Biochemist: The target is an MPN domain-containing protein from Spirochaetota, possibly just one domain of it, and the binder is a nanobody.

Target: MTEYNNKTIFLPQQIYDKIREAAERELPDEACGYLAGQDDTITDIIPMTNCDHSPEHFSFDPHEQFAAARAARKNGQELIAVYHSHPASPAKMSDEDIKLAADKNIIYIIYSVSENRLGAFKIGDQSVIMEINIIIR

Starting nanobody: QVQLVETGGGLVQAGGSLRLSCATSGFTSGNSIMGWYRQAPGKERELVASIFNNGDTEYADSVKGRFTISRDNAKNTISLEMNSLKPDDTAVYYCNIEVLMFSVRENWGQGTQVTVSS

Modelled complex:
Amino acid sequence: MTEYNNKTIFLPQQIYDKIREAAERELPDEACGYLAGQDDTITDIIPMTNCDHSPEHFSFDPHEQFAAARAARKNGQELIAVYHSHPASPAKMSDEDIKLAADKNIIYIIYSVSENRLGAFKIGDQSVIMEINIIIR
Amino acid sequence: QVQLVETGGGLVQAGGSLRLSCATSGFTSGNSIMGWYRQAPGKERELVASIFNNGDTEYADSVKGRFTISRDNAKNTISLEMNSLKPDDTAVYYCNIEVLMFSVRENWGQGTQVTVSS
């Protein structure tokens, strides 16, 4: 996976802790949701229902997606990232994640429960997966 | 490139009716939410009605029972039937599409004026 050096995002420790807590709470299923903020700084988490109820994939309810987008805009924020957890696989985009990740305008954050690790990714030109530098503070 | 063009605005007497139309183009099929927003002078733009790809609808309390949103996918149009109009409905009405990828992307029309005289 090729990393380019012009993108860093900042994730508050408190929000990372909330992602980990959700990932543990939703086991054996994938936890998922949005991370909101401004520019490269995440400031809020919006947990979402995993409509697939699955340990290996997730999907959002369109009503919840609409509500999340409107809530973020009302607060002067944007949806910076979508997060999901992998209960038993690495903190990397799986082949299924890559197949479904057509959106080039959002960061994908993956927390692996089994590895206790987090990764951040973006879809580049021609569907190339790009690793994003993420700083937890 | 998504394009939205509103028609059907105008001047109407209180108690009257109007039908707004929005021609849409420049997006591929997919999960989306279409809607109407309005903005009166000195006020923030507010959601009036929305329609989901599965046909579910949502309405602002102020228009519930008076306004009906509908969608014609074959013609790529959405419509807002406005009945029992009140002076407080006076606003510029905007057509909107939210394309539901993960990064929920909004697209706006130029707006059409609705004026309701007493």

Where do they meet?

Structural biologist: At a helical stretch of the target carrying Pro62, His63, Gln65, Phe66 and Arg73, and at neighbouring strands and loops, including Asp103. Numbering runs sequentially along each chain, without an antibody scheme. Every structure and effect on binding here comes from computation rather than experiment.

Biochemist: What happens with nanobody isoleucine 33 to leucine, glutamate 98 to glutamine, leucine 100 to isoleucine and phenylalanine 102 to isoleucine?

Structural biologist: That variant ranks far lower than its parent, the starting design, and cannot be placed reliably. The parent's Phe102, in CDR3, nestles among target Phe58, Phe60, Val82, Ile106 and Tyr108. Isoleucine may fill that hydrophobic pocket poorly, but any of the four mutations could contribute.

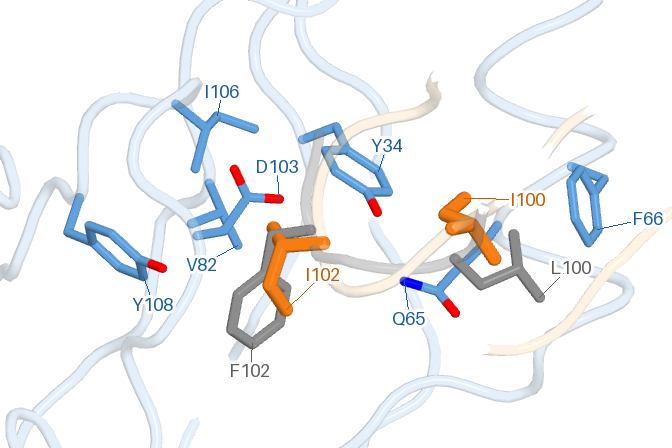
Phenylalanine 102 and leucine 100 to isoleucine, with old side chains gray, new ones orange, and target residues including Phe66, Val82 and Tyr108 blue. Here and below, any dashes link polar atoms that lie close in one sampled model; the discussion ignores those that don't recur across predictions.

Biochemist: And asparagine 53 to aspartate with glutamate 106 to alanine?

Structural biologist: Predicted affinity increases, making this the parent. The contacts don't explain why: position 53 in CDR2 has no lasting contact either way, and Ala106 in CDR3 gives up a salt bridge to target Arg73.

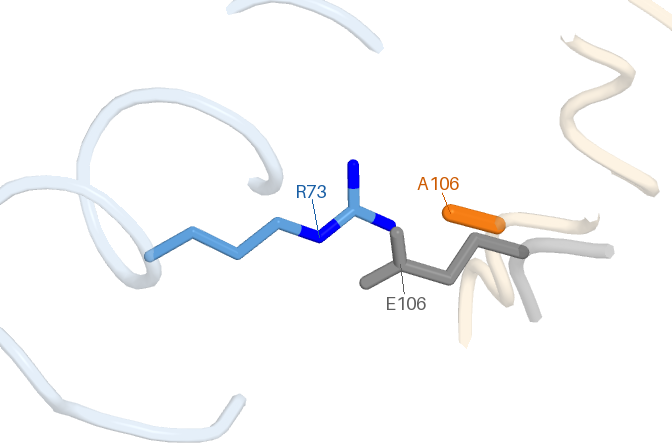
Glutamate 106 to alanine, with target Arg73.

Biochemist: What about methionine 101 to serine?

Structural biologist: It ranks higher and is carried forward. This CDR3 residue stops touching target Ala102, but keeps its backbone hydrogen bond to Gln65 and gains a hydrogen bond to Asp103. A small polar group probably suits that carboxylate better than a long, greasy one.

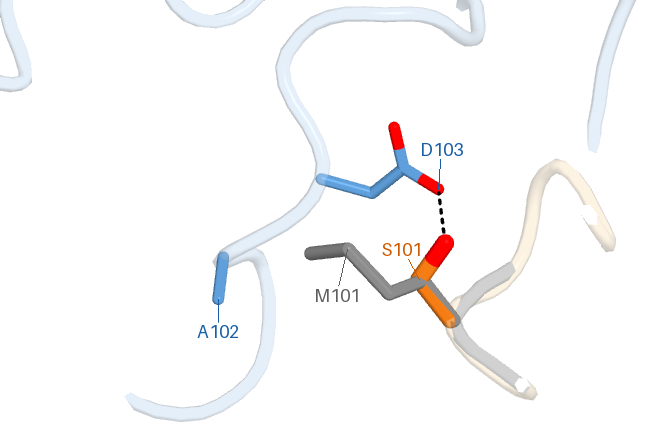
Methionine 101 to serine, with target Ala102 and Asp103.

Biochemist: Phenylalanine 102 to isoleucine with arginine 105 to tyrosine?

Structural biologist: Predicted affinity decreases sharply, and no dependable pose emerges. Losing the pocket's aromatic ring is again plausible, though inseparable from replacing Arg105, which rests against target Asn105.

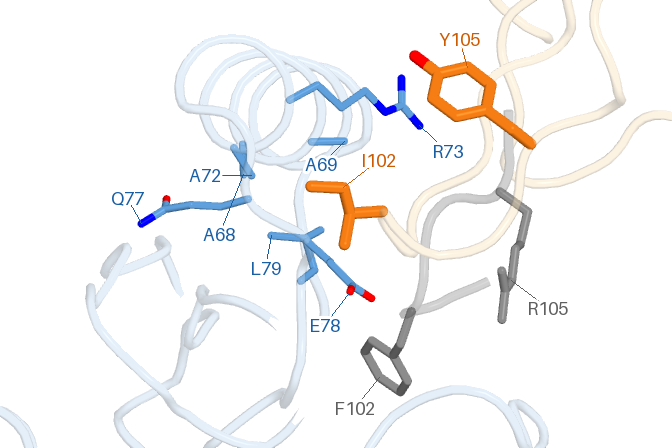
Phenylalanine 102 to isoleucine and arginine 105 to tyrosine, overlaid on the parent's pose, with target Ala69, Arg73 and Leu79.

Biochemist: How do phenylalanine 52 to tyrosine and serine 101 to asparagine fare?

Structural biologist: The ranking is essentially unchanged, so the parent stays. Tyr52 in CDR2 keeps target Pro62 and His63 but loses Phe66, as does binder Ser50. Asn101 drops the hydrogen bond to target Asp103, while binder Ser103 gains contact with target Ile106, perhaps compensating.

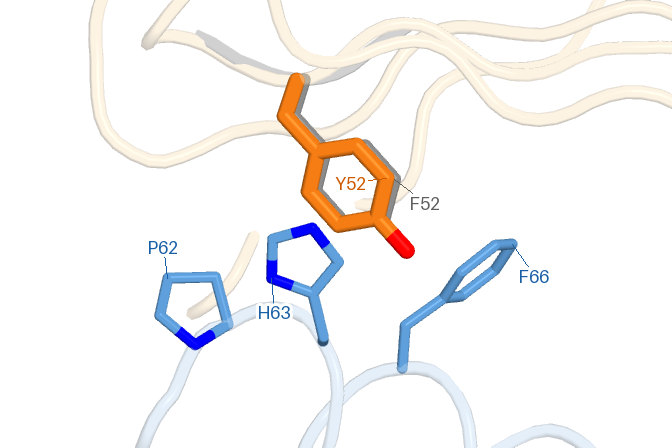
Phenylalanine 52 to tyrosine, with target Pro62, His63 and Phe66.

Biochemist: Serine 50 to proline and glutamate 58 to aspartate, both in CDR2?

Structural biologist: Together they are predicted to destabilize the complex. Pro50 still meets target Phe66, but the shorter Asp58 loses a hydrogen bond to target His63. CDR3 contacts shift too, with Ser101 losing its bond to target Asp103. Either mutation could be responsible.

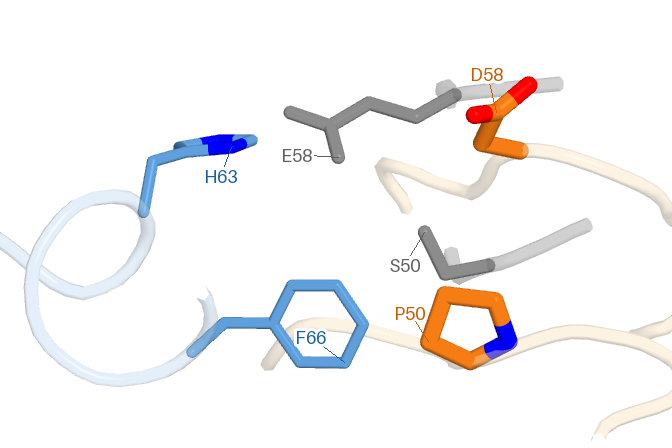
Serine 50 to proline and glutamate 58 to aspartate, with target His63 and Phe66.

Biochemist: What does isoleucine 33 to asparagine do?

Structural biologist: This variant is expected to be a much weaker binder, and its placement is uncertain. Ile33 in CDR1 lies against target Phe66, and a polar amide is probably a poor partner for that ring.

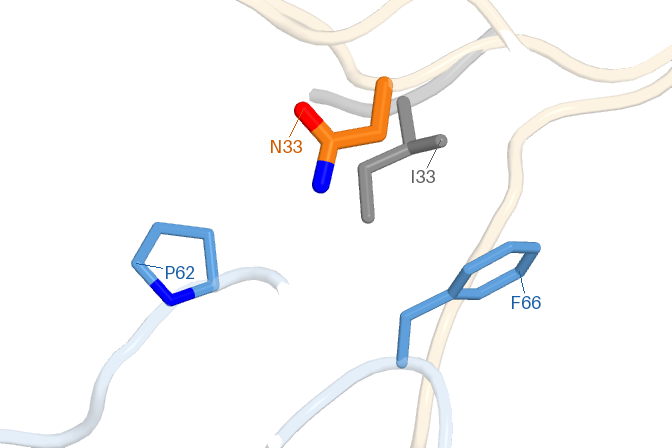
Isoleucine 33 to asparagine, overlaid on the parent's pose, with target Pro62 and Phe66.

Biochemist: And isoleucine 33 to phenylalanine?

Structural biologist: It also ranks far lower. Phe33 still touches target Phe66, but binder Ser50 no longer does. The larger ring may crowd this patch, suggesting that size matters alongside hydrophobicity.

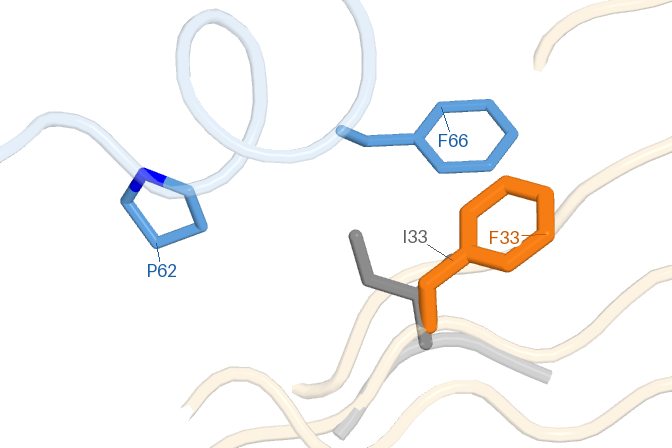
Isoleucine 33 to phenylalanine, with target Pro62 and Phe66.

Biochemist: Suppose isoleucine 33 to phenylalanine comes with phenylalanine 52 to proline, serine 101 to glutamate and serine 103 to isoleucine?

Structural biologist: Predicted affinity decreases greatly. Without a trustworthy pose I can't assign a cause, but the variant removes both serine hydroxyls that bond to target Asp103 and alters two partners of target Phe66.

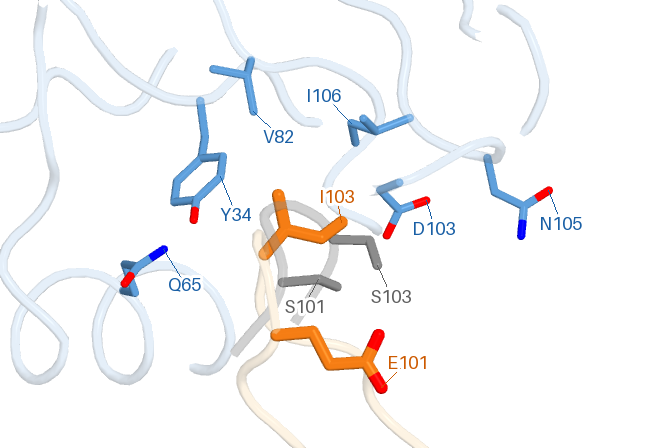
Serine 103 to isoleucine and serine 101 to glutamate, with target Gln65, Asp103 and Asn105.

Biochemist: Serine 101 to lysine, alone?

Structural biologist: That is predicted to destabilize the complex substantially. Despite their opposite charges, Lys101 loses contact with target Asp103, and binder Val104 loses its backbone hydrogen bond to target Arg73. Lysine may simply be too long here.

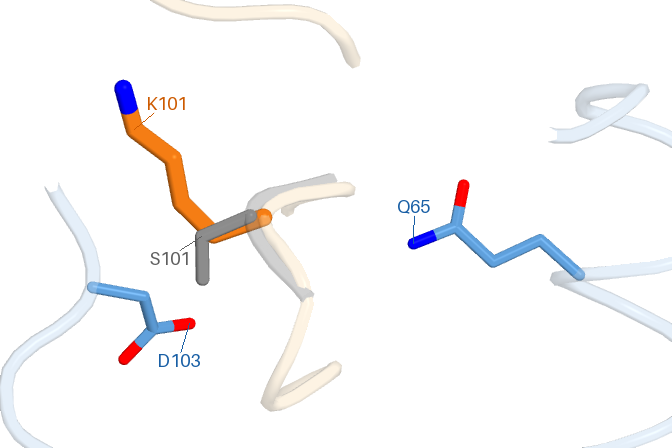
Serine 101 to lysine, with target Gln65 and Asp103.

Biochemist: How about phenylalanine 52 to tryptophan?

Structural biologist: It ranks much lower. Trp52 loses target Pro62, while framework Leu47 and CDR2 Ser50 come away from target Phe66. Binder Glu58 and Glu98 gain salt bridges to target Arg70, so the bulkier ring seems to push the nanobody into a different, less favorable fit.

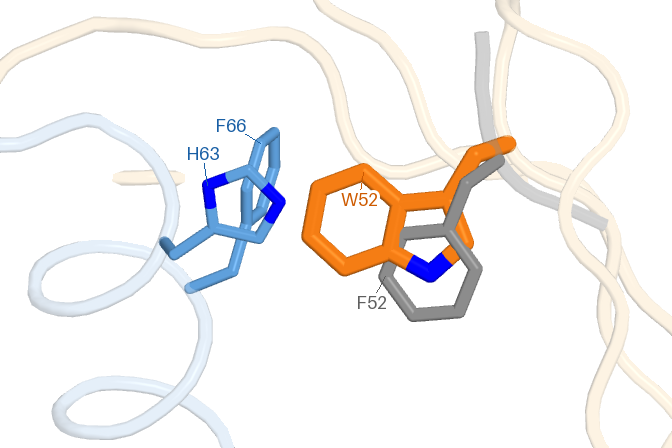
Phenylalanine 52 to tryptophan, with the parent overlaid on the new pose beside target His63 and Phe66.

Biochemist: Phenylalanine 102 to histidine with alanine 106 to glycine?

Structural biologist: A far weaker binder is expected, with no well-defined pose. Histidine may be too polar for the hydrophobic pocket, and glycine may loosen CDR3; their effects can't be separated.

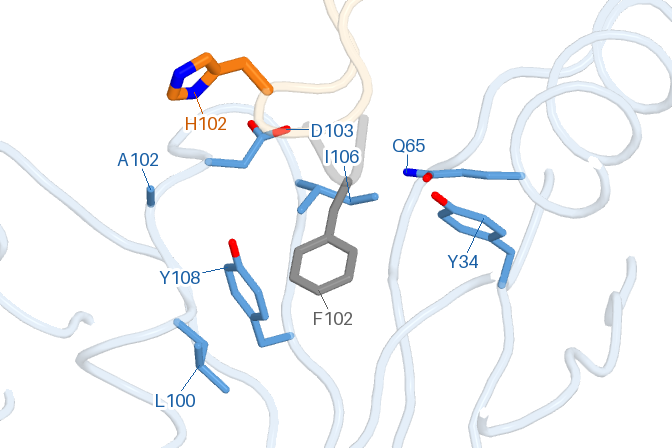
Phenylalanine 102 to histidine, overlaid on the parent's pose, with target Tyr34, Ile106 and Tyr108.

Biochemist: Within CDR3, what about glutamate 98 to methionine, leucine 100 to histidine, valine 104 to aspartate and alanine 106 to glutamate?

Structural biologist: Predicted affinity decreases steeply. Glu106 regains its salt bridge to target Arg73, but Met98 loses one, His100 leaves target Pro62, and Asp104 only grazes target Ala69 and Arg73. Those losses together probably outweigh the gain.

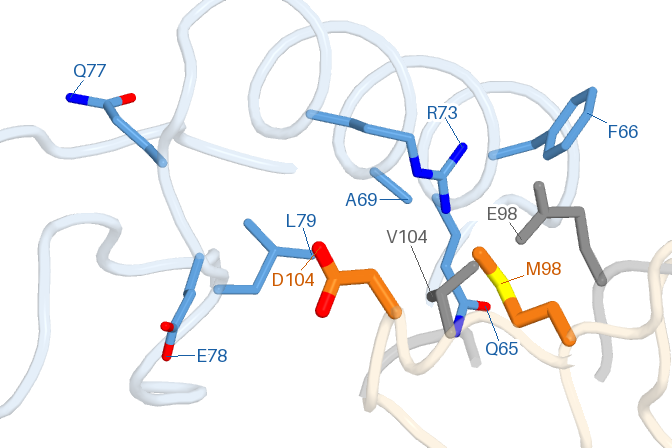
Valine 104 to aspartate and glutamate 98 to methionine, with target Phe66, Ala69 and Arg73.

Biochemist: And isoleucine 33 to phenylalanine, aspartate 56 to glutamine, glutamate 98 to leucine and phenylalanine 102 to histidine?

Structural biologist: The combination ranks far lower, and its binding geometry is unresolved. Phe33 is unfavorable even alone, so this says little about the other three mutations.

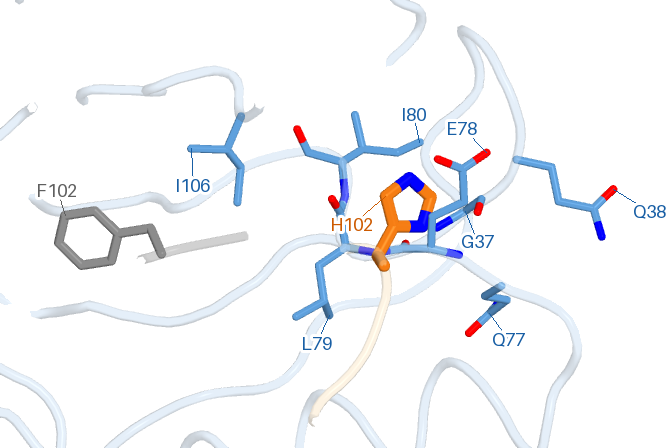
Phenylalanine 102 to histidine, overlaid on the parent's pose, with target Gln77, Leu79 and Ile106.

Biochemist: Aspartate 56 to valine with arginine 105 to isoleucine?

Structural biologist: They are predicted to destabilize the complex markedly. Ile105 still touches target Asn105, but Val56 in CDR2 loses both packing and a hydrogen bond with target His63. Contacts around target Phe66 and Arg70 rearrange as with Trp52. A polar residue at 56 may help hold the pose, though that mutation isn't isolated.

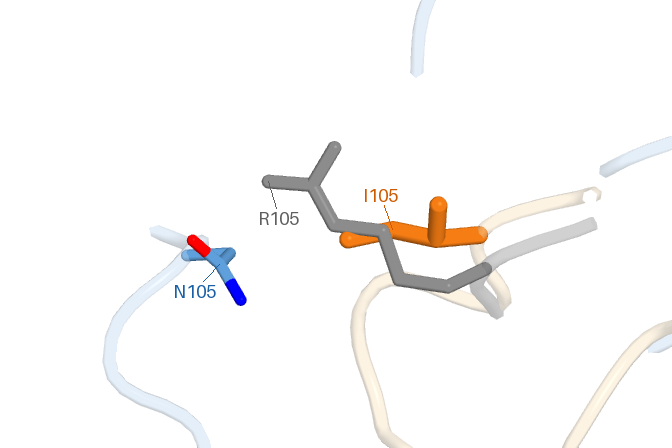
Arginine 105 to isoleucine, with target Asn105.

Biochemist: What about isoleucine 33 to valine, aspartate 56 to arginine, serine 101 to threonine and alanine 106 to glutamate?

Structural biologist: This variant is expected to be a stronger binder and becomes the parent. Val33 stays against target Phe66, Arg56 and Thr101 preserve the hydrogen bonds to target His63 and Asp103, and Glu106 restores the salt bridge to target Arg73. Adding a contact while keeping the others may explain the gain, but no single mutation earns the credit.

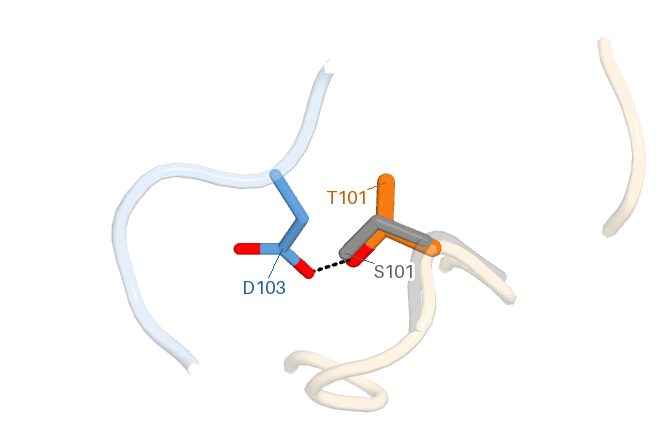
Serine 101 to threonine, with target Asp103.

Biochemist: And threonine 101 to aspartate?

Structural biologist: Predicted affinity decreases, so threonine stays. Asp101 keeps the backbone bond to target Gln65, but replaces the hydrogen bond to target Asp103 with a close pair of negative charges, which probably repel.

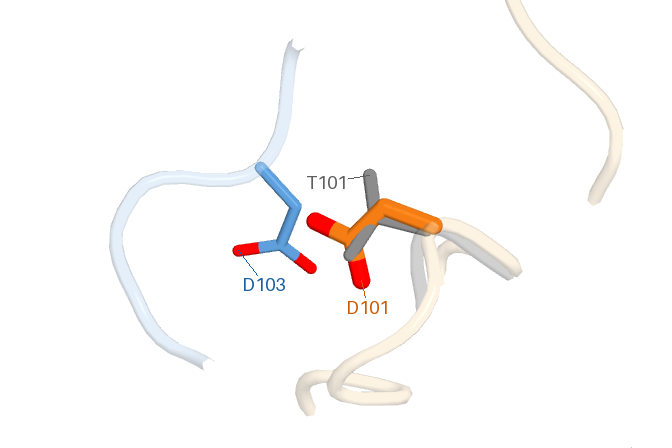
Threonine 101 to aspartate, with target Asp103.

Biochemist: Which design ranks highest overall?

Structural biologist: The current parent, which ranks far higher than the start and has a confidently predicted interface. It carries isoleucine 33 to valine, asparagine 53 to aspartate, aspartate 56 to arginine and methionine 101 to threonine, with glutamate back at 106.

Final nanobody: QVQLVETGGGLVQAGGSLRLSCATSGFTSGNSVMGWYRQAPGKERELVASIFDNGRTEYADSVKGRFTISRDNAKNTISLEMNSLKPDDTAVYYCNIEVLTFSVRENWGQGTQVTVSS

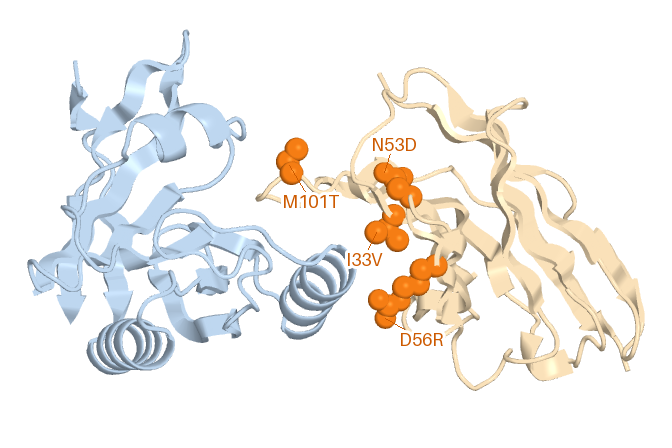
The final complex, with the target pale blue, the nanobody pale orange and side chains that differ from the start as orange spheres.

Biochemist: So what does this target want from a binder?

Structural biologist: The predictions favor keeping Phe102 in the target's hydrophobic pocket, although it is never mutated alone. On either side, they favor small, uncharged polar residues, such as Thr101 and Ser103, facing target Asp103. Target Phe66 is best met by valine or isoleucine at 33, alongside binder Leu47, Ser50 and Phe52. The top design also offers target His63 hydrogen bonds from 56 and 58, and meets target Arg73 with Glu98, Glu106 and the Val104 backbone, though Glu106 appears dispensable.

The predictions disfavor asparagine or phenylalanine at 33, tryptophan at 52, and long or charged side chains at 101. Preserving the close fit seems to matter more than adding salt bridges.